The binder covered a largely helical surface of an Asp23/Gls24 family envelope stress response protein from a Chloroflexota bacterium, where exposed phenylalanines and methionines lay beside several arginines.

Target sequence: MNESQTIEVQTEFDVFMARMQVRKLARAVGFDITNQARIALATSSLARALRLGETYHGYVNIDCLGDGSRSGMRVACKAIQVNDFEVGARTFTDVKWLVDELTIEELPTNDLQVTVVKRIA

Starting binder, a 71-residue miniprotein: SKTMRISYTAEKDGRTLDVTFDIDEDASTEEILRAFDSIAAARQPFLGDDDDDEELIEQAADFLAERAARR

A model of the two together, with the target as the first chain:
């Protein structure tokens, strides 16, 4: 089953809520306990590195992947109109080892999106 | 300077999980929520299928609300 959820992040508490929702969905998709923890930590670490709910508003988009070769999860954190070069220069190295894929996209409207993917097994 | 304490205790199958953080009374909302993130991470492998995210969410919300009322 392919599900998509979007969580609007206006406050720092919304980041905590997004982490908890990612963990809940990761359990439902079939991740083991270790990988549930990894994708949840990756989500909150990304959102905080992007200063979501702090300096910037934005979104956390959660997609449960069930098409193609394997089930998994994609989490995209998007910060709206980022004007802080320090945030834009981050490599997200601490998040990269938690997940299978990490992609950074700078959009024409000065939005910054970082997407992670983790596959089951 | 004064500190506040965030604590969490859970029991399962005769085992006990006890997690405590002493944080600065002036700690940011982010610092407080990072402590609750750590509690969430610790309770997940401890509780397994008995994990109830709503309980921890409510505790975090109550903690932040109580602190806001004192400021």
């Amino acid at each position: 089953m392919n599900e998509s959820q979007t969580i609007e992040v206006q406050t720092e508490f919304d980041v905590f809520m997004a982490r908890m929702q990612v963990r809940k969905l990761a359990r439902a998709v079939g991740f083991d306990i270790t990988n549930q923890a990894r994708i949840a930590l990756a989500t909150s670490s990304l959102a905080r590195a992007l200063r979501l709910g702090e300096t910037y508003h934005g979104y956390v988009n959660i997609d449960c992947l069930g098409d193609g070769s394997r089930s998994g999860m994609r989490v995209a954190c998007k910060a709206i109109q980022v004007n802080d070069f320090e945030v834009g220069a981050r490599t997200f190295t601490d998040v990269k080892w938690l997940v299978d894929e990490l992609t950074i996209e700078e959009l024409p409207t000065n939005d910054l999106q970082v997407t992670v993917v983790k596959r089951i097994a | 300077s004064k500190t506040m304490r965030i604590s969490y205790t859970a029991e399962k199958d005769g085992r006990t999980l006890d997690v405590t953080f002493d944080i600065d009374e002036d700690a940011s909302t982010e610092e407080i929520l990072r402590a609750f993130d750590s509690i969430a991470a610790a309770r997940q492998p401890f509780l397994g299928d008995d994990d109830d995210d709503e309980e921890l969410i409510e505790q975090a919300a109550d903690f932040l609300a109580e602190r806001a009322a004192r400021r």

At the start, two binder helices faced the target's F13, F16, M17 and M20, while binder aspartates paired with the target's R19, R23 and R48. All structures and outcomes described here were computed rather than measured, with each design judged at its predicted interface. Every trial edited the binder and was compared with the current lead, the best design up to that point.

The first trial, D53Q, ranked worse than the starting design. In the binder's second helix, D53 had rested against the target's M20 and formed a salt bridge with its R23. With glutamine there, the binder could not be placed confidently. The lost charge may have contributed, but without a reliable pose the cause remained open.

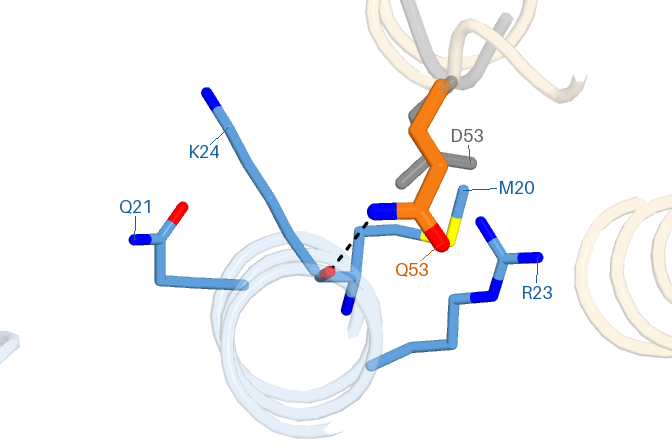
D53Q beside target M20, Q21, R23 and K24, with the old side chain in gray, the new one in orange and target residues in blue. These views use one predicted model apiece and draw its polar contacts as dashes; the text goes by what most predictions agree on, which may be fewer bonds.

L33D+R34K+D49S was also predicted to be deleterious. In the binder's first helix, L33 had touched target E12, F13 and F16, and R34 had lain against target R48; the loop residue D49 only grazed target R27. The variant had no dependable pose. Putting a carboxylate against two aromatic rings was a plausible cause, although the edits were not tested separately.

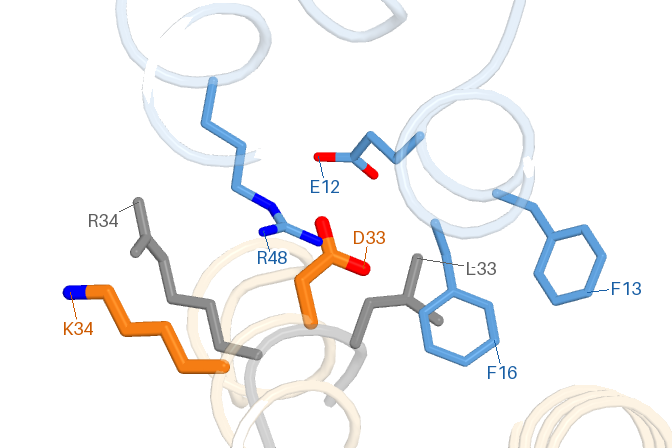
L33D and R34K, laid onto the earlier design's pose, with target E12, F13, F16 and R48.

Q44A+D49G+A61R ranked far better and became the current lead. Alanine at binder position 44 gave up glutamine's hydrogen bonds to target Q36 and the backbone of target I33, but stayed against target R23. In the binder's loop, G49 made a backbone hydrogen bond to target R27, perhaps helped by glycine's conformational freedom. Binder R61 touched target F13 as alanine had, while binder L56 lost contact with target F16. The gain belonged to the three edits together, and all were carried forward.

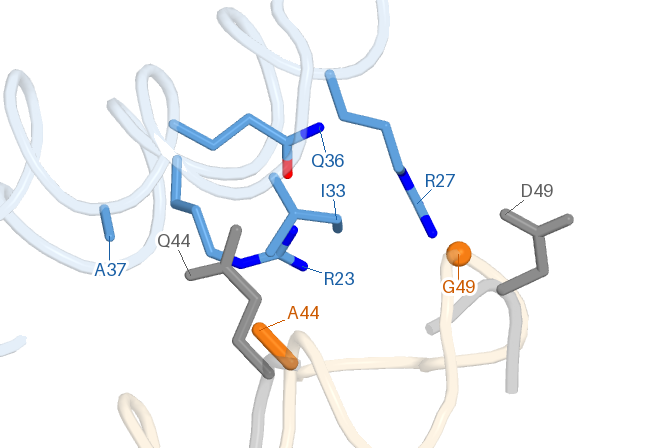
Q44A and D49G with target R23, R27, I33, Q36 and A37.

With A41D, the design ranked worse. This first-helix alanine had scarcely reached target R19, and aspartate formed a salt bridge with it. Elsewhere, however, binder D51 lost its bridge to target R23, suggesting that a new ion pair can cost more than it returns when it disturbs an existing one.

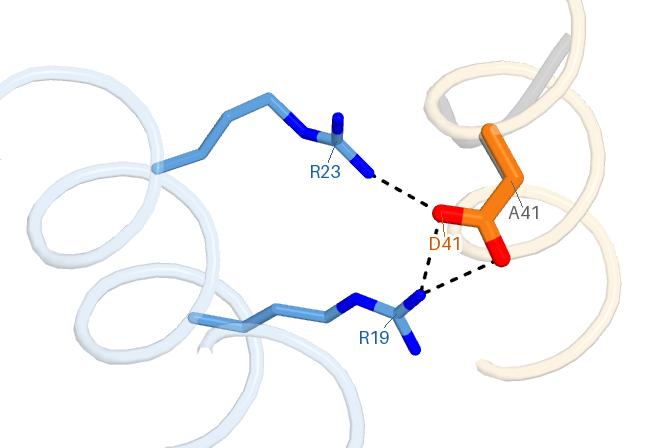
A41D with target R19 and R23.

D53Y was predicted to be neutral and was not kept. Tyrosine exchanged the salt bridge to target R23 for packing against target M20, R23 and K24. The surrounding charges changed partners: binder D37 moved from target R48 to R23, binder E30 paired with R48, and binder A44 and D51 lost their contacts with R23. A charge at position 53 was therefore dispensable here, possibly because broader packing and new pairings compensated.

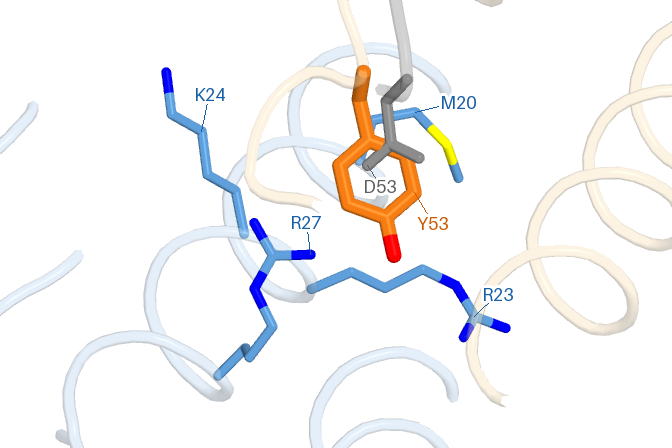
D53Y with target M20, R23, K24 and R27.

D51E+D53M ranked far worse. Binder D51 had bridged both R23 and R27 of the target and shared a backbone hydrogen bond with R27, whereas the longer glutamate kept only the R27 salt bridge. Binder M53 touched R23 but could not pair with its charge, and it left target M20. Binder A44 and P45 also lost their packing on target R23 and I33, respectively. Withdrawing both carboxylates from R23 with no replacement probably unsettled this end of the interface.

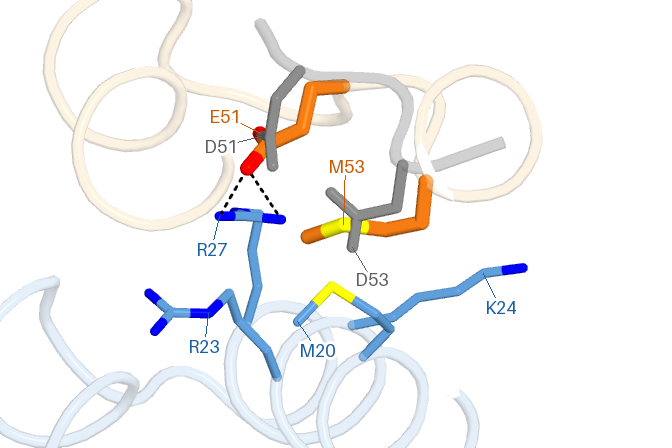
D51E and D53M with target M20, R23, K24 and R27.

A60S was predicted to be strongly deleterious. The alanine, in the binder's second helix, had packed against target F16, and the serine variant could not be positioned reliably. A hydroxyl there may have had to shed water without gaining a hydrogen-bond partner.

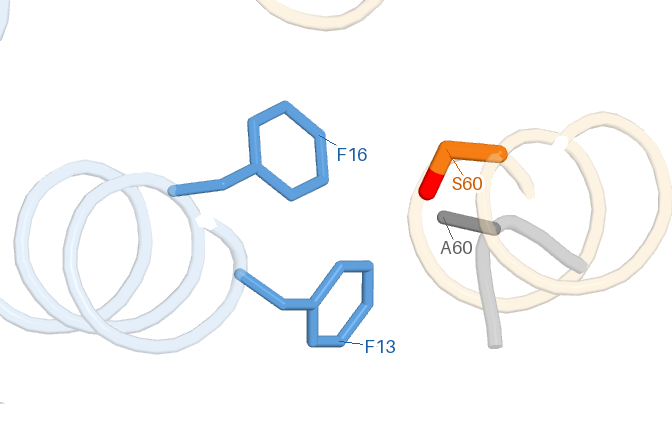
A60S with target F13 and F16.

The combination R34E+P45L+A60G ranked far worse too. Binder R34, P45 and A60 had contacted target R48, I33 and F16, respectively, and no trustworthy arrangement emerged after the edits. Glutamate might have been expected to suit R48, but glycine removed the methyl group facing F16 and tends to loosen helices, while leucine replaced a rigid proline. Their effects could not be separated.

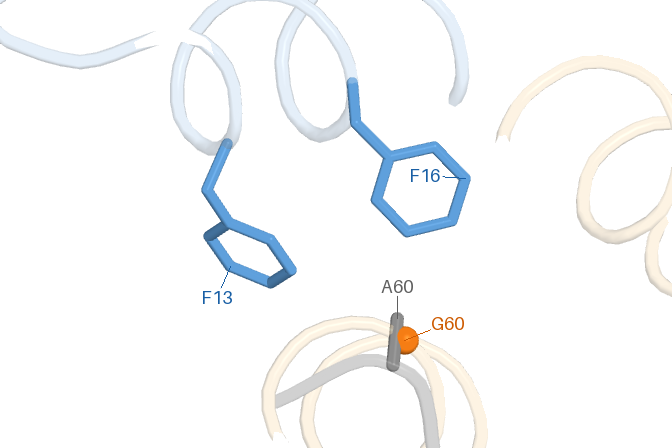
A60G with target F13 and F16.

A60L likewise ranked far below the current lead. Leucine kept the binder nonpolar opposite target F16, yet the pose became uncertain, probably through crowding. Taken with serine, this suggested a site suited to a side chain both small and nonpolar.

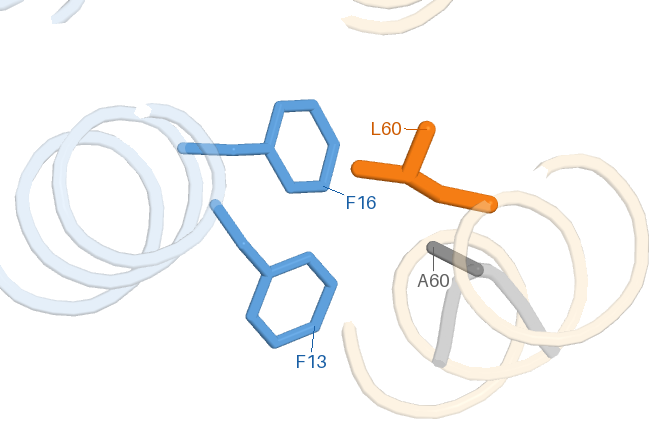
A60L with target F13 and F16.

D22E+D26G was predicted to be beneficial, and both edits joined the current lead. Binder position 22 lay in the second strand and position 26 in a loop, and neither touched the target consistently before or after. The contacts did not explain the gain.

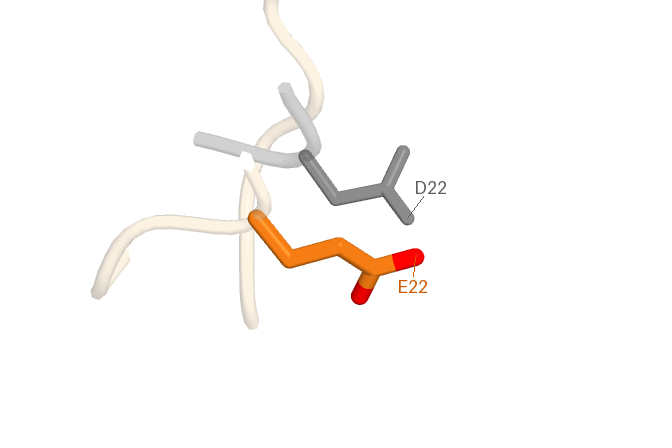
D22E, with no target residue close enough to be drawn.

For D37V+R61A, the ranking was far worse. Binder D37 had formed salt bridges with target R19 and R48, and binder R61 had lain against target F13; the variant lacked a convincing pose. Since the starting design had accommodated alanine at position 61, the loss of the carboxylate between two arginines was the likelier cause, though unproven.

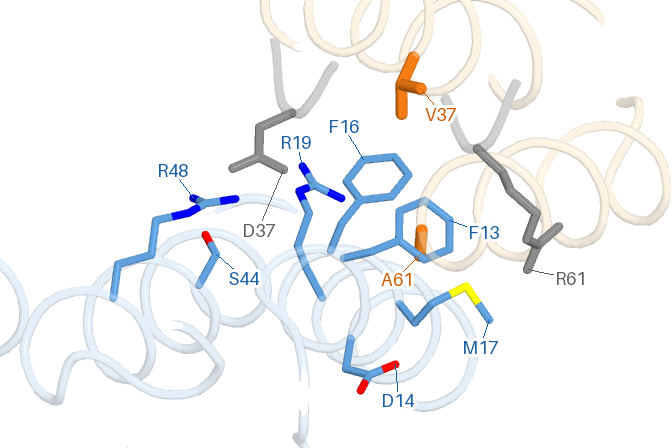
D37V and R61A, laid onto the earlier design's pose, with target F13, D14, F16, M17, R19, S44 and R48.

D37E ranked better and was carried forward. Glutamate preserved the salt bridges to target R19 and R48 and added packing against target F16 and R19. Its extra methylene apparently supplied nonpolar contact without sacrificing the charge. Elsewhere, binder E30 gained a backbone hydrogen bond to target E12, and binder R43 came near the like charge of target R23.

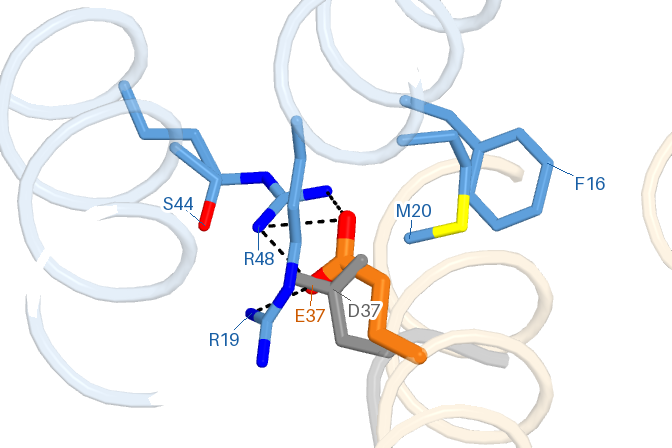
D37E with target F16, R19, M20, S44 and R48.

The prediction for L33M+R34S+E37R was strongly deleterious. The edits altered the binder's leucine facing target E12, F13 and F16, its arginine beside target R48, and its glutamate bridging target R19 and R48. The complex could no longer be modelled with confidence. Repulsion from a positive charge between two arginines was a likely contributor, though the other edits may have shared the blame.

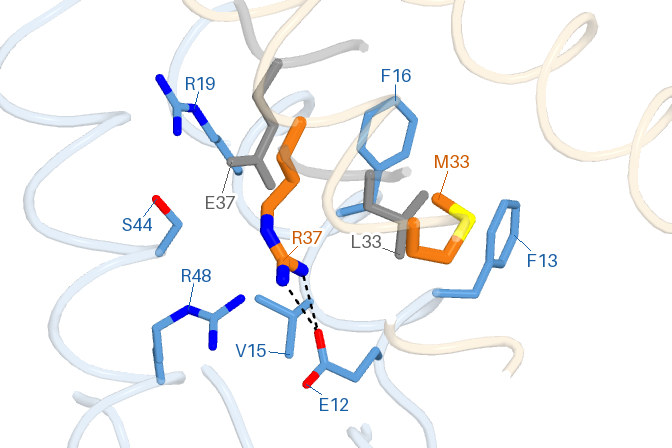
L33M and E37R with target E12, F13, V15, F16, R19, S44 and R48.

D52Y+I57F ranked far worse. The binder's loop residue D52 had made no lasting target contact, whereas its I57 had fitted against target M17 and M20. Placement of the variant was unreliable. A rigid ring may have fitted poorly where isoleucine had sat, but an effect of tyrosine on the loop could not be excluded.

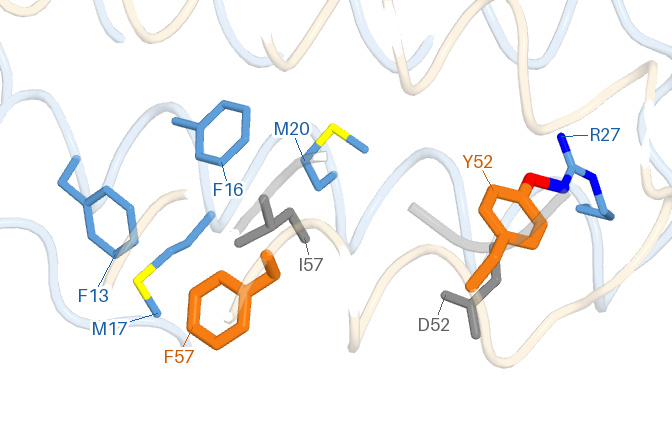
D52Y and I57F with target F13, F16, M17, M20 and R27.

L64M left the ranking essentially unchanged and was not adopted. Methionine in the binder's second helix covered target F13 as leucine had, consistent with a site that accepted either nonpolar chain.

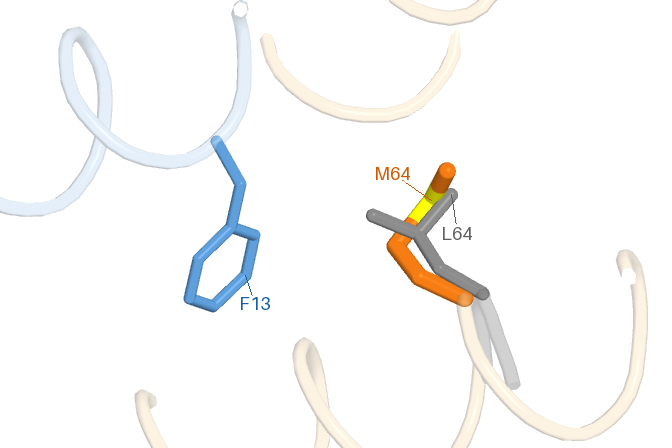
L64M with target F13.

G48D+R61Q+L64A was predicted to be deleterious. Binder Q61 and A64 still touched target F13, while loop position 48 lost its faint contact with target I33. Binder E30 and D51 lost their backbone hydrogen bonds to target E12 and R27, respectively, and binder R43 moved away from target R23. The missing bonds, or thinner cover over F13, may have outweighed that relief of repulsion.

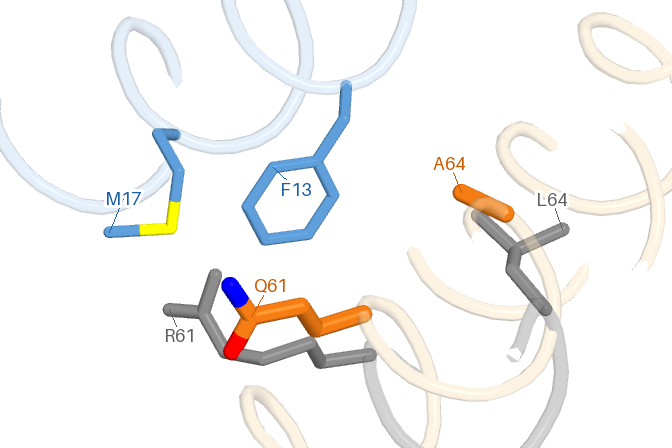
R61Q and L64A with target F13 and M17.

The best design overall carried D22E+D26G+D37E+Q44A+D49G+A61R. It ranked far better than the start, and its interface was predicted with confidence.

Final binder sequence: SKTMRISYTAEKDGRTLDVTFEIDEGASTEEILRAFESIAAARAPFLGGDDDDEELIEQARDFLAERAARR

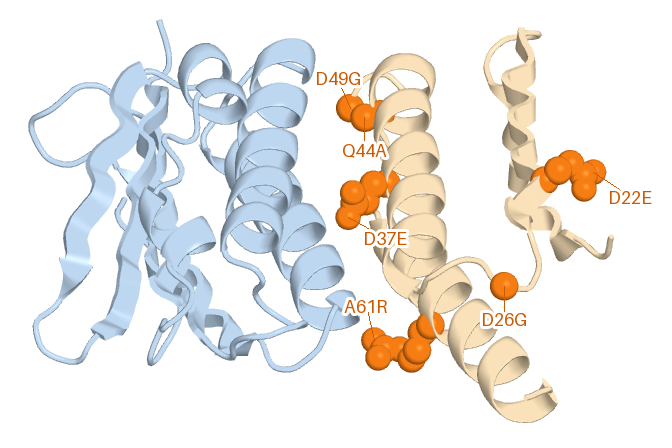
The whole final complex, with the target in pale blue, the binder in pale orange and side chains that differ from the start as orange spheres.

The predictions favored a binder that covered the target's F13, F16, M17 and M20 with closely fitting side chains. Binder L33, F36, A40, I57, A60 and L64 supplied this nonpolar surface, with R61 also lying on target F13. Alanine was preferred at position 60, while position 64 accepted leucine or methionine.

Around that patch, the predictions favored well-placed acids on the binder: glutamate at 37 between target R19 and R48, and aspartate at 51 between target R23 and R27, near a glycine at 49 whose backbone also reached R27. Position 53 accepted aspartate or tyrosine, but glutamine ranked worse. The clearest things to avoid were polarity or bulk at 60 and an added aspartate at 41. Combined edits also cautioned, less directly, against a charge at 33, an aromatic ring at 57 and the loss or reversal of the charge at 37.